The target is a putative pterin-4-alpha-carbinolamine dehydratase from Limnohabitans sp. 103DPR2.

Target sequence: MTLERLDPDQIEACMKNLHQWQHAVSESCITKEWRFANFKTAIAMLVKVSELAEQHNHHPEMVSAYTTVRIKLWTHDVQGLSTKDFELAQAIDNLVAQVF

Starting antibody Fv, with heavy (HC) and light (LC) chains each numbered sequentially: VH: QVQLVESGGGLIQPGGSLRLSCAVSGFSISDNAMTWVRQAPGKGLEWVSVIKIEGKTYYADSVVGRFTISRDNSKNTLYLQMNSLRAEDTAVYYCASPDLKAVSPLALDYWGQGTLVTVSS VL: DIQMTQSPSTLSASVGDRVTITCRASQSIYYFLAWYQQKPGKAPKLLIYDAKKLASGVPSRFSGSGSGTEFTLTISSLQPDDFATYYCQQLGYRPSWTFGQGTKVDIK

Predicted structure:
Amino acid sequence: MTLERLDPDQIEACMKNLHQWQHAVSESCITKEWRFANFKTAIAMLVKVSELAEQHNHHPEMVSAYTTVRIKLWTHDVQGLSTKDFELAQAIDNLVAQVF
Amino acid sequence: QVQLVESGGGLIQPGGSLRLSCAVSGFSISDNAMTWVRQAPGKGLEWVSVIKIEGKTYYADSVVGRFTISRDNSKNTLYLQMNSLRAEDTAVYYCASPDLKAVSPLALDYWGQGTLVTVSS
Amino acid sequence: DIQMTQSPSTLSASVGDRVTITCRASQSIYYFLAWYQQKPGKAPKLLIYDAKKLASGVPSRFSGSGSGTEFTLTISSLQPDDFATYYCQQLGYRPSWTFGQGTKVDIK
């Protein structure tokens, strides 16, 4: 199965299945930021995201700044966004919504 | 060894109140989402409520406004305060949680034995 | 709320049979679905998470499939220990995280 770069209409449709993710068009990526009550919880969330990334075989840029976490997703092989970016973003949204 | 033990069930008249407890050992409840699920006699499972790691709470439409989920992290105990009880609240009440050490912690791995609440005139 | 409809409500089967239980969601839940087994007087036991992944200690005769709105639990060769009631649960983005009404698997 070959990964394909999503076009703007496909990206718009996929974005509707996400919650509060931003499409950074100039960077061809999607990003989201969370703020947690304390550093321990922020790190616990990142550990769980790393496990999801391994399951999906797709790995985000992750930034930890005290209680704030920022995640950036893109697909290097297509120089933009693919379905893998949106699949992982959905899994992250669900993880936070159900547990955090 | 994870163990969830519910208590506080019993017989109550309609309009009454009860507080259920779930004593947890084997993990800190402040590190996990904690859920109540109920099952009316001879019926299926019904999701009731969750309290998430950071304390946000959600309720099924059937109980919102009448039930309150809470926890005491120092006692490692989950609670369900049930007010304005109705006959249809008669059920076995389970506390449950995901296993956050599991790769995908969204499903309920750990369950207590349940406590029976009977609401009858 | 997302409604979950299981079918059949009851089935009869013999040891060794292939058993298939279906769960339909009223709207897409992607792959966020769990299956549970429950025996009389006992708490439910998690079998499958994320539609197709086996929980720890669950025999390989159990499998799950599907995504979106239609999901299937299959027992490839029914064993005596498998006579029980089975529930699906949707774990979509927003609560309530509703269960199907259950499927009782009885001995033929």
């Amino acid at each position: 199965m070959t990964l394909e770069r999503l076009d703007p209409d496909q990206i718009e449709a996929c974005m509707k299945n996400l919650h509060q993710w931003q499409h950074a068009v100039s960077e061809s990526c999607i990003t989201k930021e969370w703020r947690f009550a304390n550093f321990k919880t922020a790190i616990a969330m990142l550990v769980k995201v790393s496990e999801l990334a391994e399951q999906h075989n797709h790995h985000p840029e992750m930034v930890s700044a005290y209680t704030t976490v920022r995640i950036k997703l893109w697909t290097h092989d297509v120089q933009g966004l693919s379905t893998k970016d949106f699949e992982l973003a959905q899994a992250i949204d669900n993880l936070v919504a159900q547990v955090f | 060894q994870v163990q969830l033990v519910e208590s506080g069930g019993g017989l109550i008249q309609p309009g009454g109140s009860l507080r259920l407890s779930c004593a947890v050992s084997g993990f800190s409840i402040s590190d996990n989402a904690m859920t109540w699920v109920r099952q009316a006699p001879g019926k299926g499972l019904e999701w009731v409520s969750v309290i998430k790691i950071e304390g946000k709470t959600y309720y099924a439409d059937s109980v919102v406004g009448r039930f309150t989920i809470s926890r005491d992290n120092s006692k490692n105990t989950l609670y369900l305060q049930m007010n304005s009880l109705r006959a249809e609240d008669t059920a076995v009440y389970y506390c449950a949680s995901p296993d956050l050490k599991a790769v995908s912690p969204l499903a309920l791995d750990y369950w207590g034995q349940g406590t029976l609440v009977t609401v009858s005139s | 709320d997302i409604q979950m409809t299981q079918s059949p409500s009851t089935l009869s089967a013999s040891v060794g049979d292939r058993v298939t239980i279906t769960c339909r969601a009223s709207q897409s839940i992607y792959y966020f679905l769990a299956w549970y087994q429950q025996k009389p007087g006992k708490a439910p036991k998690l079998l499958i998470y994320d539609a197709k992944k086996l929980a720890s200690g669950v025999p390989s005769r159990f499998s799950g499939s599907g995504s979106g709105t239609e999901f299937t639990l299959t027992i490839s060769s029914l064993q005596p220990d498998d006579f029980a009631t089975y529930y699906c649960q949707q774990l979509g983005y927003r609560p309530s995280w509703t269960f199907g009404q259950g499927t009782k698997v009885d001995i033929k």

All structures and binding effects here are computed predictions, not measurements.

The first round combines E to A at HC position 54, L to N at LC 91 and Y to G at LC 93. HC E54 lies against target F36, A37 and T41 and hydrogen-bonds to the A37 backbone. LC L91 makes backbone bonds to target N94 and Q98, while LC Y93 rests on target H19, D93 and A97. Against the starting design, this set is predicted to give a poorer binder, so it is dropped. The new residues hold on only through their backbones, to target F100, N94 and Q98 respectively. Lost side-chain packing may be the cost.

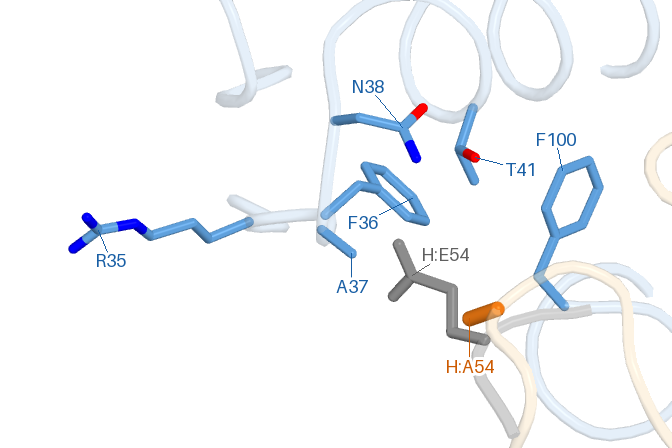
HC E to A at 54 near target F36, A37, T41 and F100, with the old side chain gray, the new one orange and target residues blue. Here and below, any dashes link polar atoms that lie close in one sampled model; the text counts only contacts that most of the models share.

Next is A to K at HC 102, in CDR-H3, where alanine's backbone hydrogen-bonds to target K48. The change increases predicted affinity, and this design becomes the current lead. Lysine keeps that bond and adds no contact itself, though HC V103 gains target E51 and HC A33 loses target V99. A small shift of the loop may be responsible.

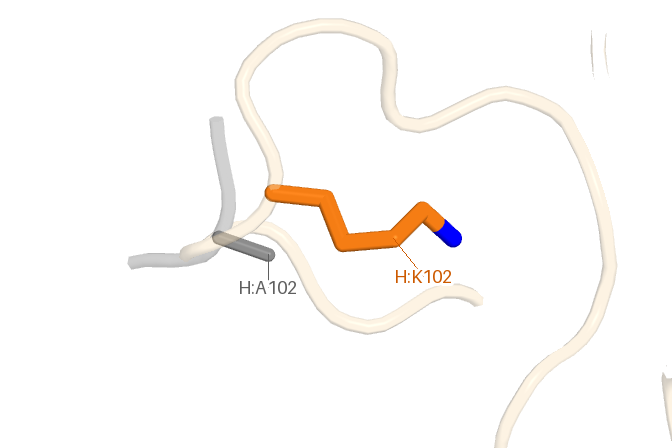
HC A to K at 102, with no target residue close enough to draw.

At LC 97, in CDR-L3, the W lying against target Q98 becomes Q. Carrying this substitution, the binder is expected to attach about as firmly, and the lead stays. Glutamine hydrogen-bonds to target Q98, perhaps offsetting the lost ring and a few lost contacts nearby.

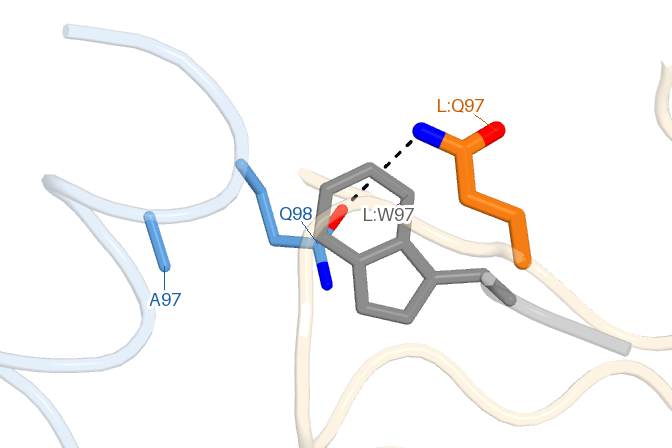
LC W to Q at 97, beside target A97 and Q98.

The following round makes four LC substitutions: F to Y at 32, L to N at 91, Y to G at 93 and W to Q at 97. LC F32 sits against target Q90, A91 and N94, and the other three make the contacts described above. Compared with the current lead, the predicted result is a better binder, and all four carry forward. LC Y32 and Q97 hydrogen-bond to target Q90 and Q98, respectively, and LC N91 keeps its backbone bonds. Polar partners plausibly suit this amide-rich helix face, though no single substitution can be credited. The changes at 91 and 93 also appeared in round one, which casts suspicion on that round's alanine at HC 54.

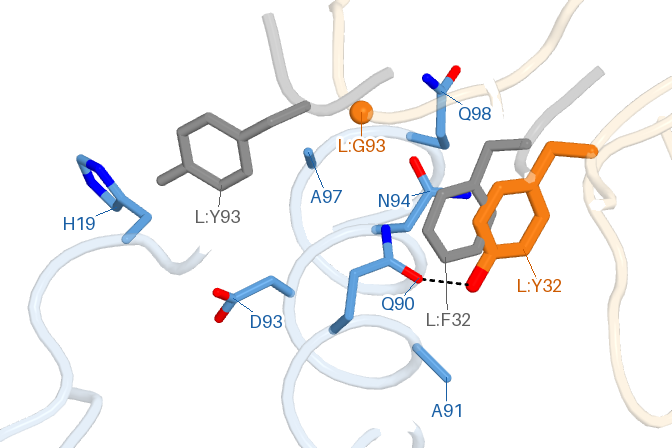
LC F to Y at 32 and Y to G at 93, with target H19, Q90, N94 and Q98.

Then come L to Y at HC 100 and, on the LC, Y to R at 30, N to Y at 91 and G to S at 92. HC L100 bonds through its backbone to target K48, LC Y30 leans on target Q90, and LC N91 and G92 lie by target N94 and Q98. Together they sharply decrease predicted affinity and are discarded. LC R30 gains a hydrogen bond to target Q90, but the backbone bonds from HC 100 to target K48 and LC 91 to target N94 vanish, and HC P105 loses its packing. The bulky tyrosines may be displacing the loops.

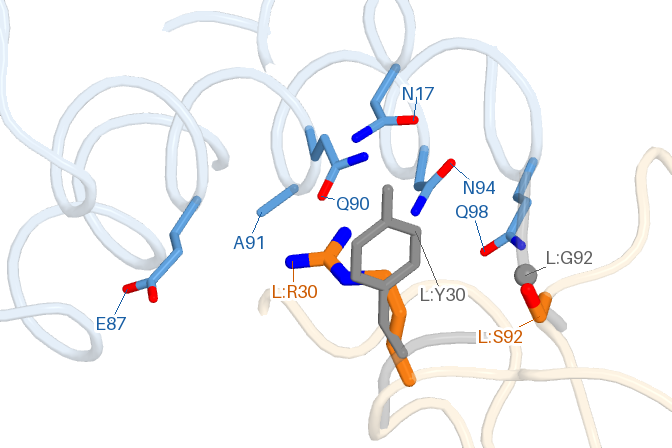
LC Y to R at 30 and G to S at 92, near target Q90, N94 and Q98.

Round six takes D to I at HC 31, K to Y at HC 102, V to W at HC 103 and P to L at LC 95. These residues supply, in order, a salt bridge to target K40, a backbone bond to target K48, packing against target E51, L52 and Q55, and a glancing contact with target Q98. The binder is expected to attach far less firmly, so the lead stands. No reliable bound arrangement emerges. Removing the charge pair or crowding the helix with tryptophan are possible causes.

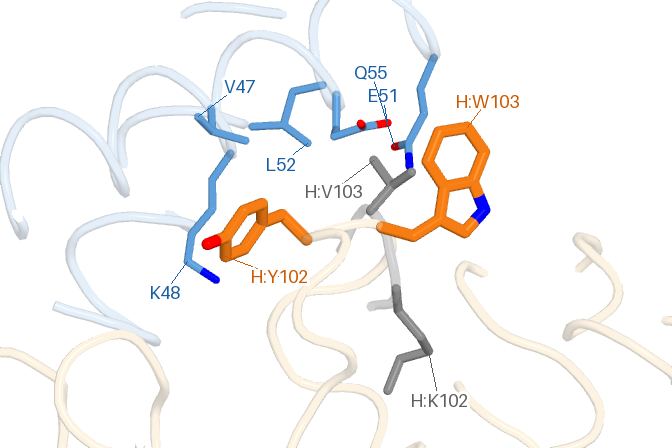
HC V to W at 103 and K to Y at 102, by target K48, E51, L52 and Q55.

Another set has E to D at HC 54, K to V at HC 101, L to T at HC 106 and Y to W at LC 32. HC E54 spans target F36, A37, T41 and F100, HC K101 grazes target K48, HC L106 meets target Q98, and LC Y32 bonds to target Q90. The prediction is a much poorer binder than the current lead, and none is kept. The complex is too uncertain to read contacts from, but aspartate has less reach than glutamate, and tryptophan lacks tyrosine's hydroxyl.

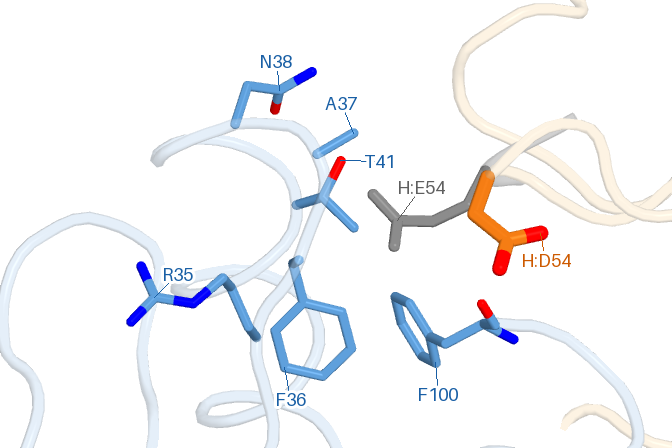
HC E to D at 54, among target F36, A37, T41 and F100.

Y to G at LC 30 removes the CDR-L1 ring resting on target Q90. This lowers predicted affinity and is set aside. Glycine makes no lasting contact, and LC Y32 also loses its hold on target Q90, suggesting that the ring at 30 helps position its neighbor.

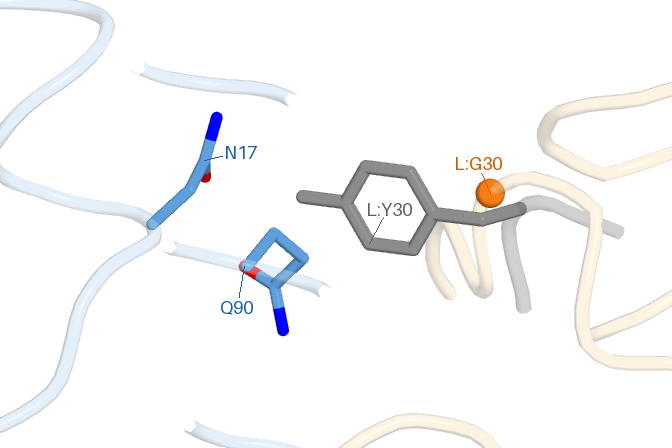
LC Y to G at 30, near target N17 and Q90.

Y to L at LC 30 puts an aliphatic group in place of that same ring. With leucine, the binder is modelled to attach less firmly, so tyrosine stays. Leucine does reach target Q90, yet LC Y32 again lets go of it. Hydrophobic contact alone seems insufficient.

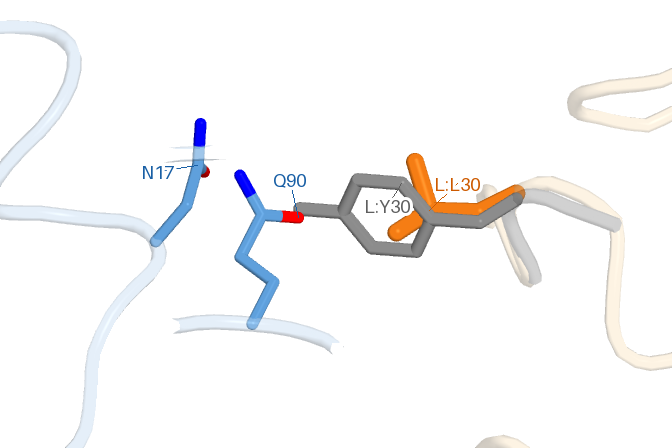
LC Y to L at 30, near target N17 and Q90.

Y to F at LC 30 takes only the hydroxyl off the residue touching target Q90. Against the current lead, predicted binding is essentially unchanged, and the lead is retained. Phenylalanine contacts target N17 and Q90, and LC Y32 keeps its bond. The flat ring therefore looks like the useful part.

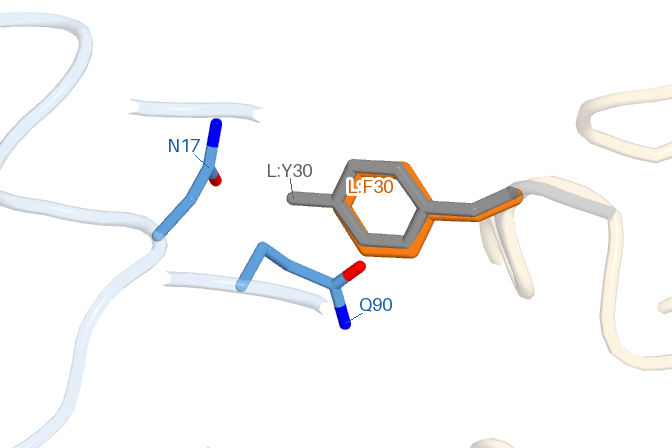
LC Y to F at 30, near target N17 and Q90.

In CDR-L2, K to L at LC 53 replaces a lysine that hydrogen-bonds to target Q55. It has little effect on predicted affinity and is not adopted. Leucine stays clear of the target, while LC R94 gains a salt bridge to target D93. Either the old bond is worth little or the new pair compensates.

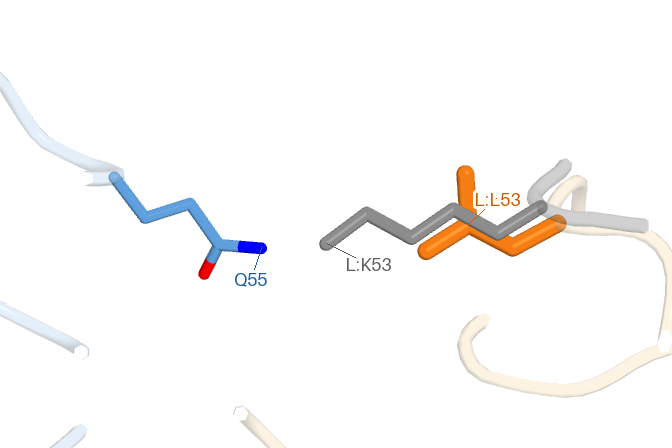
LC K to L at 53, beside target Q55.

P to T at HC 105 alters a CDR-H3 residue nestled against target K48 and L95. The binder is expected to hold less firmly, so proline remains. Threonine keeps target L95 but loses K48. Proline's compact ring probably both fits this spot and fixes the loop's shape.

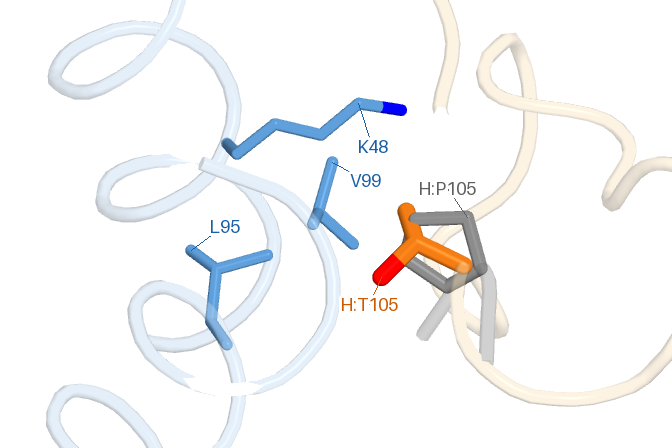
HC P to T at 105, with target K48, L95 and V99.

The next round joins L to I at HC 100 and P to L at HC 105, both in contact with target K48, to Y to R at LC 30 and Y to P at LC 31. LC Y30 touches target Q90, and LC Y31 skims target Q55, H56 and A91. This is predicted to leave a far poorer binder than the current lead, and it is rejected. HC I100 keeps its backbone bond, but HC L105 loses target K48 and LC P31 makes no steady contact. LC R30 bonds to target Q90 while LC Y32 disengages. These losses echo the single substitutions at HC 105 and LC 30 and may add up.

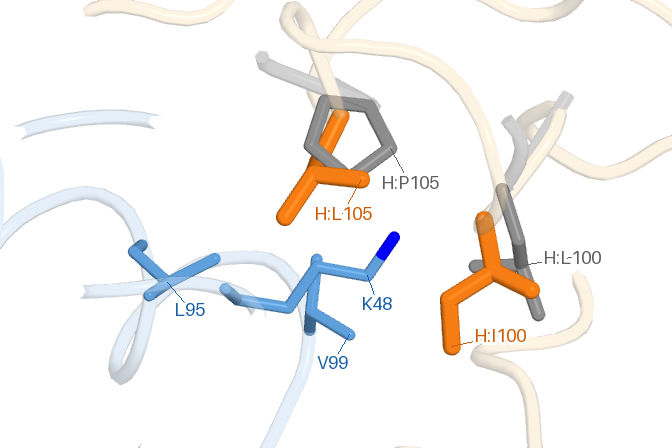
HC P to L at 105 and L to I at 100, by target K48, L95 and V99.

N to S at LC 91 changes a residue whose backbone bonds to target N94 and Q98. Predicted affinity is about the same, so asparagine stays. Serine preserves both bonds, as one might expect when the main chain does the work.

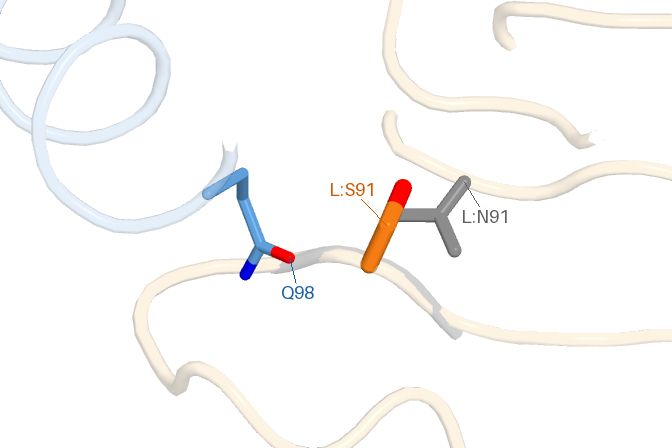
LC N to S at 91, beside target Q98.

Y to H at LC 31 swaps the ring that brushes target Q55, H56 and A91. The binder should attach with similar firmness by prediction, leaving the lead in place. Histidine finds no stable partner, and LC K53 loses target Q55, so both contacts appear peripheral.

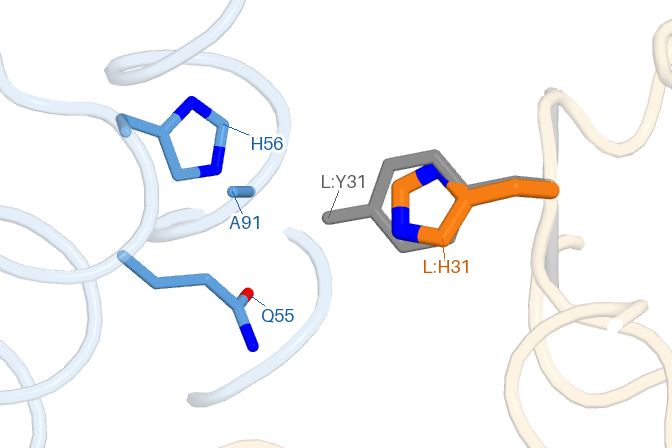
LC Y to H at 31, near target Q55, H56 and A91.

Round sixteen combines S to N at HC 104, L to Q at HC 106 and G to Y at LC 92. HC S104 has no steady contact, HC L106 lies against target Q98, and LC G92 grazes target N94 and Q98. The set is predicted to make a better binder and becomes the current lead. HC N104 hydrogen-bonds to target Q55, HC Q106 stays against target Q98, and LC Y92 makes only light contact. Bonds from LC K53 to target Q55 and LC N91 to target Q98 are lost. Matching amides with amides may help, though the three substitutions are not tested separately.

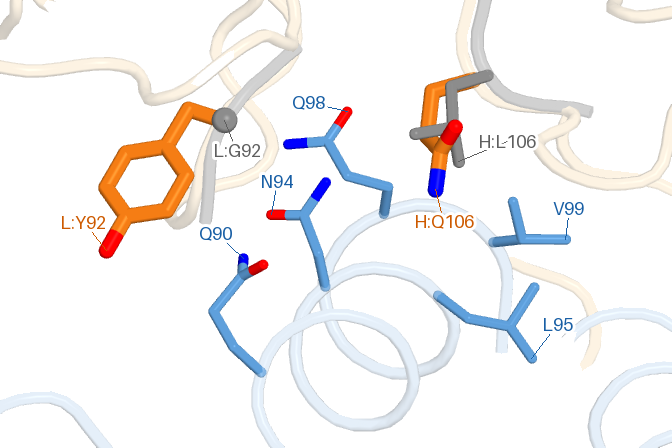
HC L to Q at 106 and LC G to Y at 92, around target Q90, N94, L95 and Q98.

P to Y at HC 105 puts a large ring where proline meets target K48 and L95. This greatly reduces predicted affinity and is dropped. Tyrosine touches both and adds target V99, but the hydrogen bonds from HC N104 to target Q55 and HC E54 to target F100 disappear. The extra bulk probably pushes other contacts out of alignment.

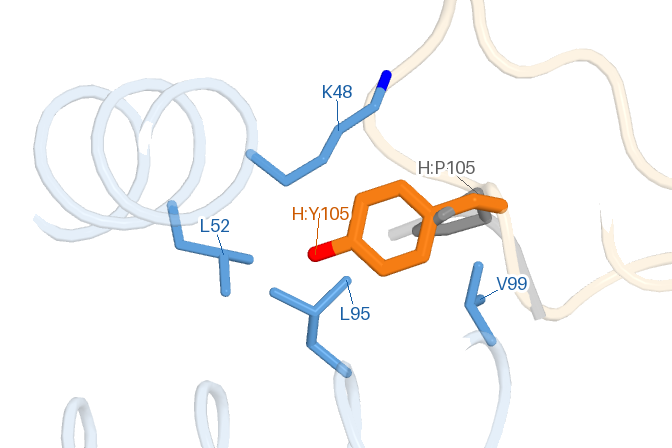
HC P to Y at 105, among target K48, L52, L95 and V99.

N to G at LC 91 strips the side chain from a residue bonded through its backbone to target N94. The binder is expected to attach about equally firmly, and the lead is unchanged. Glycine keeps that bond while neighboring CDR-L3 residues trade contacts, again suggesting that this side chain contributes little.

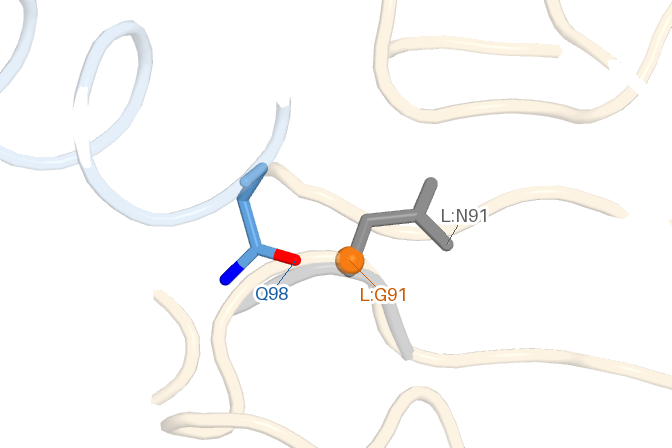
LC N to G at 91, beside target Q98.

The best design overall comes from round sixteen and is predicted to bind far better than the start. It carries HC K102, N104 and Q106, plus LC Y32, N91, Y92, G93 and Q97.

Final sequence: VH: QVQLVESGGGLIQPGGSLRLSCAVSGFSISDNAMTWVRQAPGKGLEWVSVIKIEGKTYYADSVVGRFTISRDNSKNTLYLQMNSLRAEDTAVYYCASPDLKKVNPQALDYWGQGTLVTVSS VL: DIQMTQSPSTLSASVGDRVTITCRASQSIYYYLAWYQQKPGKAPKLLIYDAKKLASGVPSRFSGSGSGTEFTLTISSLQPDDFATYYCQQNYGRPSQTFGQGTKVDIK

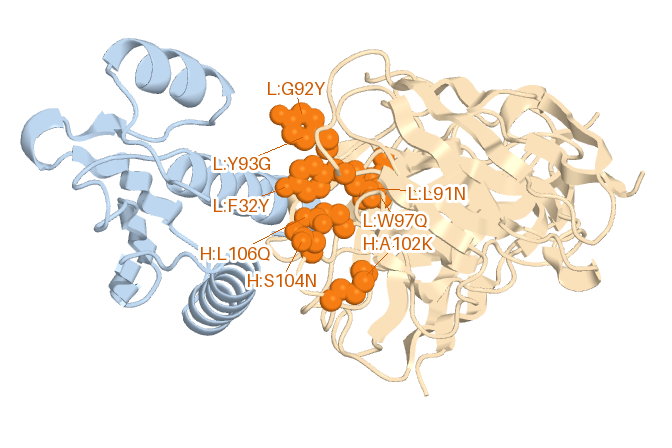
The final complex, with the target pale blue, the binder pale orange and side chains that differ from the start as orange spheres.

The predictions favor polar partners for the target's exposed amides: LC Y32 for target Q90, LC Q97 for target Q98 and HC N104 for target Q55, although each enters the lead as part of a group. CDR-L3 adds backbone bonds to target N94 and Q98, and N, S or G all serve at LC 91. An aromatic ring, Y or F, is preferred at LC 30, while LC 31 and 53 tolerate the changes tried.

On the heavy chain, the models favor lysine at 102 and proline at 105, with the backbones of HC 100 and 102 bonded to target K48 and HC V103 against target L52. They also retain HC D31 opposite target K40, HC K52 and I53 along target V99 and F100, and HC E54 reaching target F36, A37 and T41, though none of these four is tested alone. The changes to avoid, going by these predictions, are replacing HC P105, removing the ring at LC 30 and, more tentatively, shortening HC E54 or crowding CDR-H3 with large aromatics.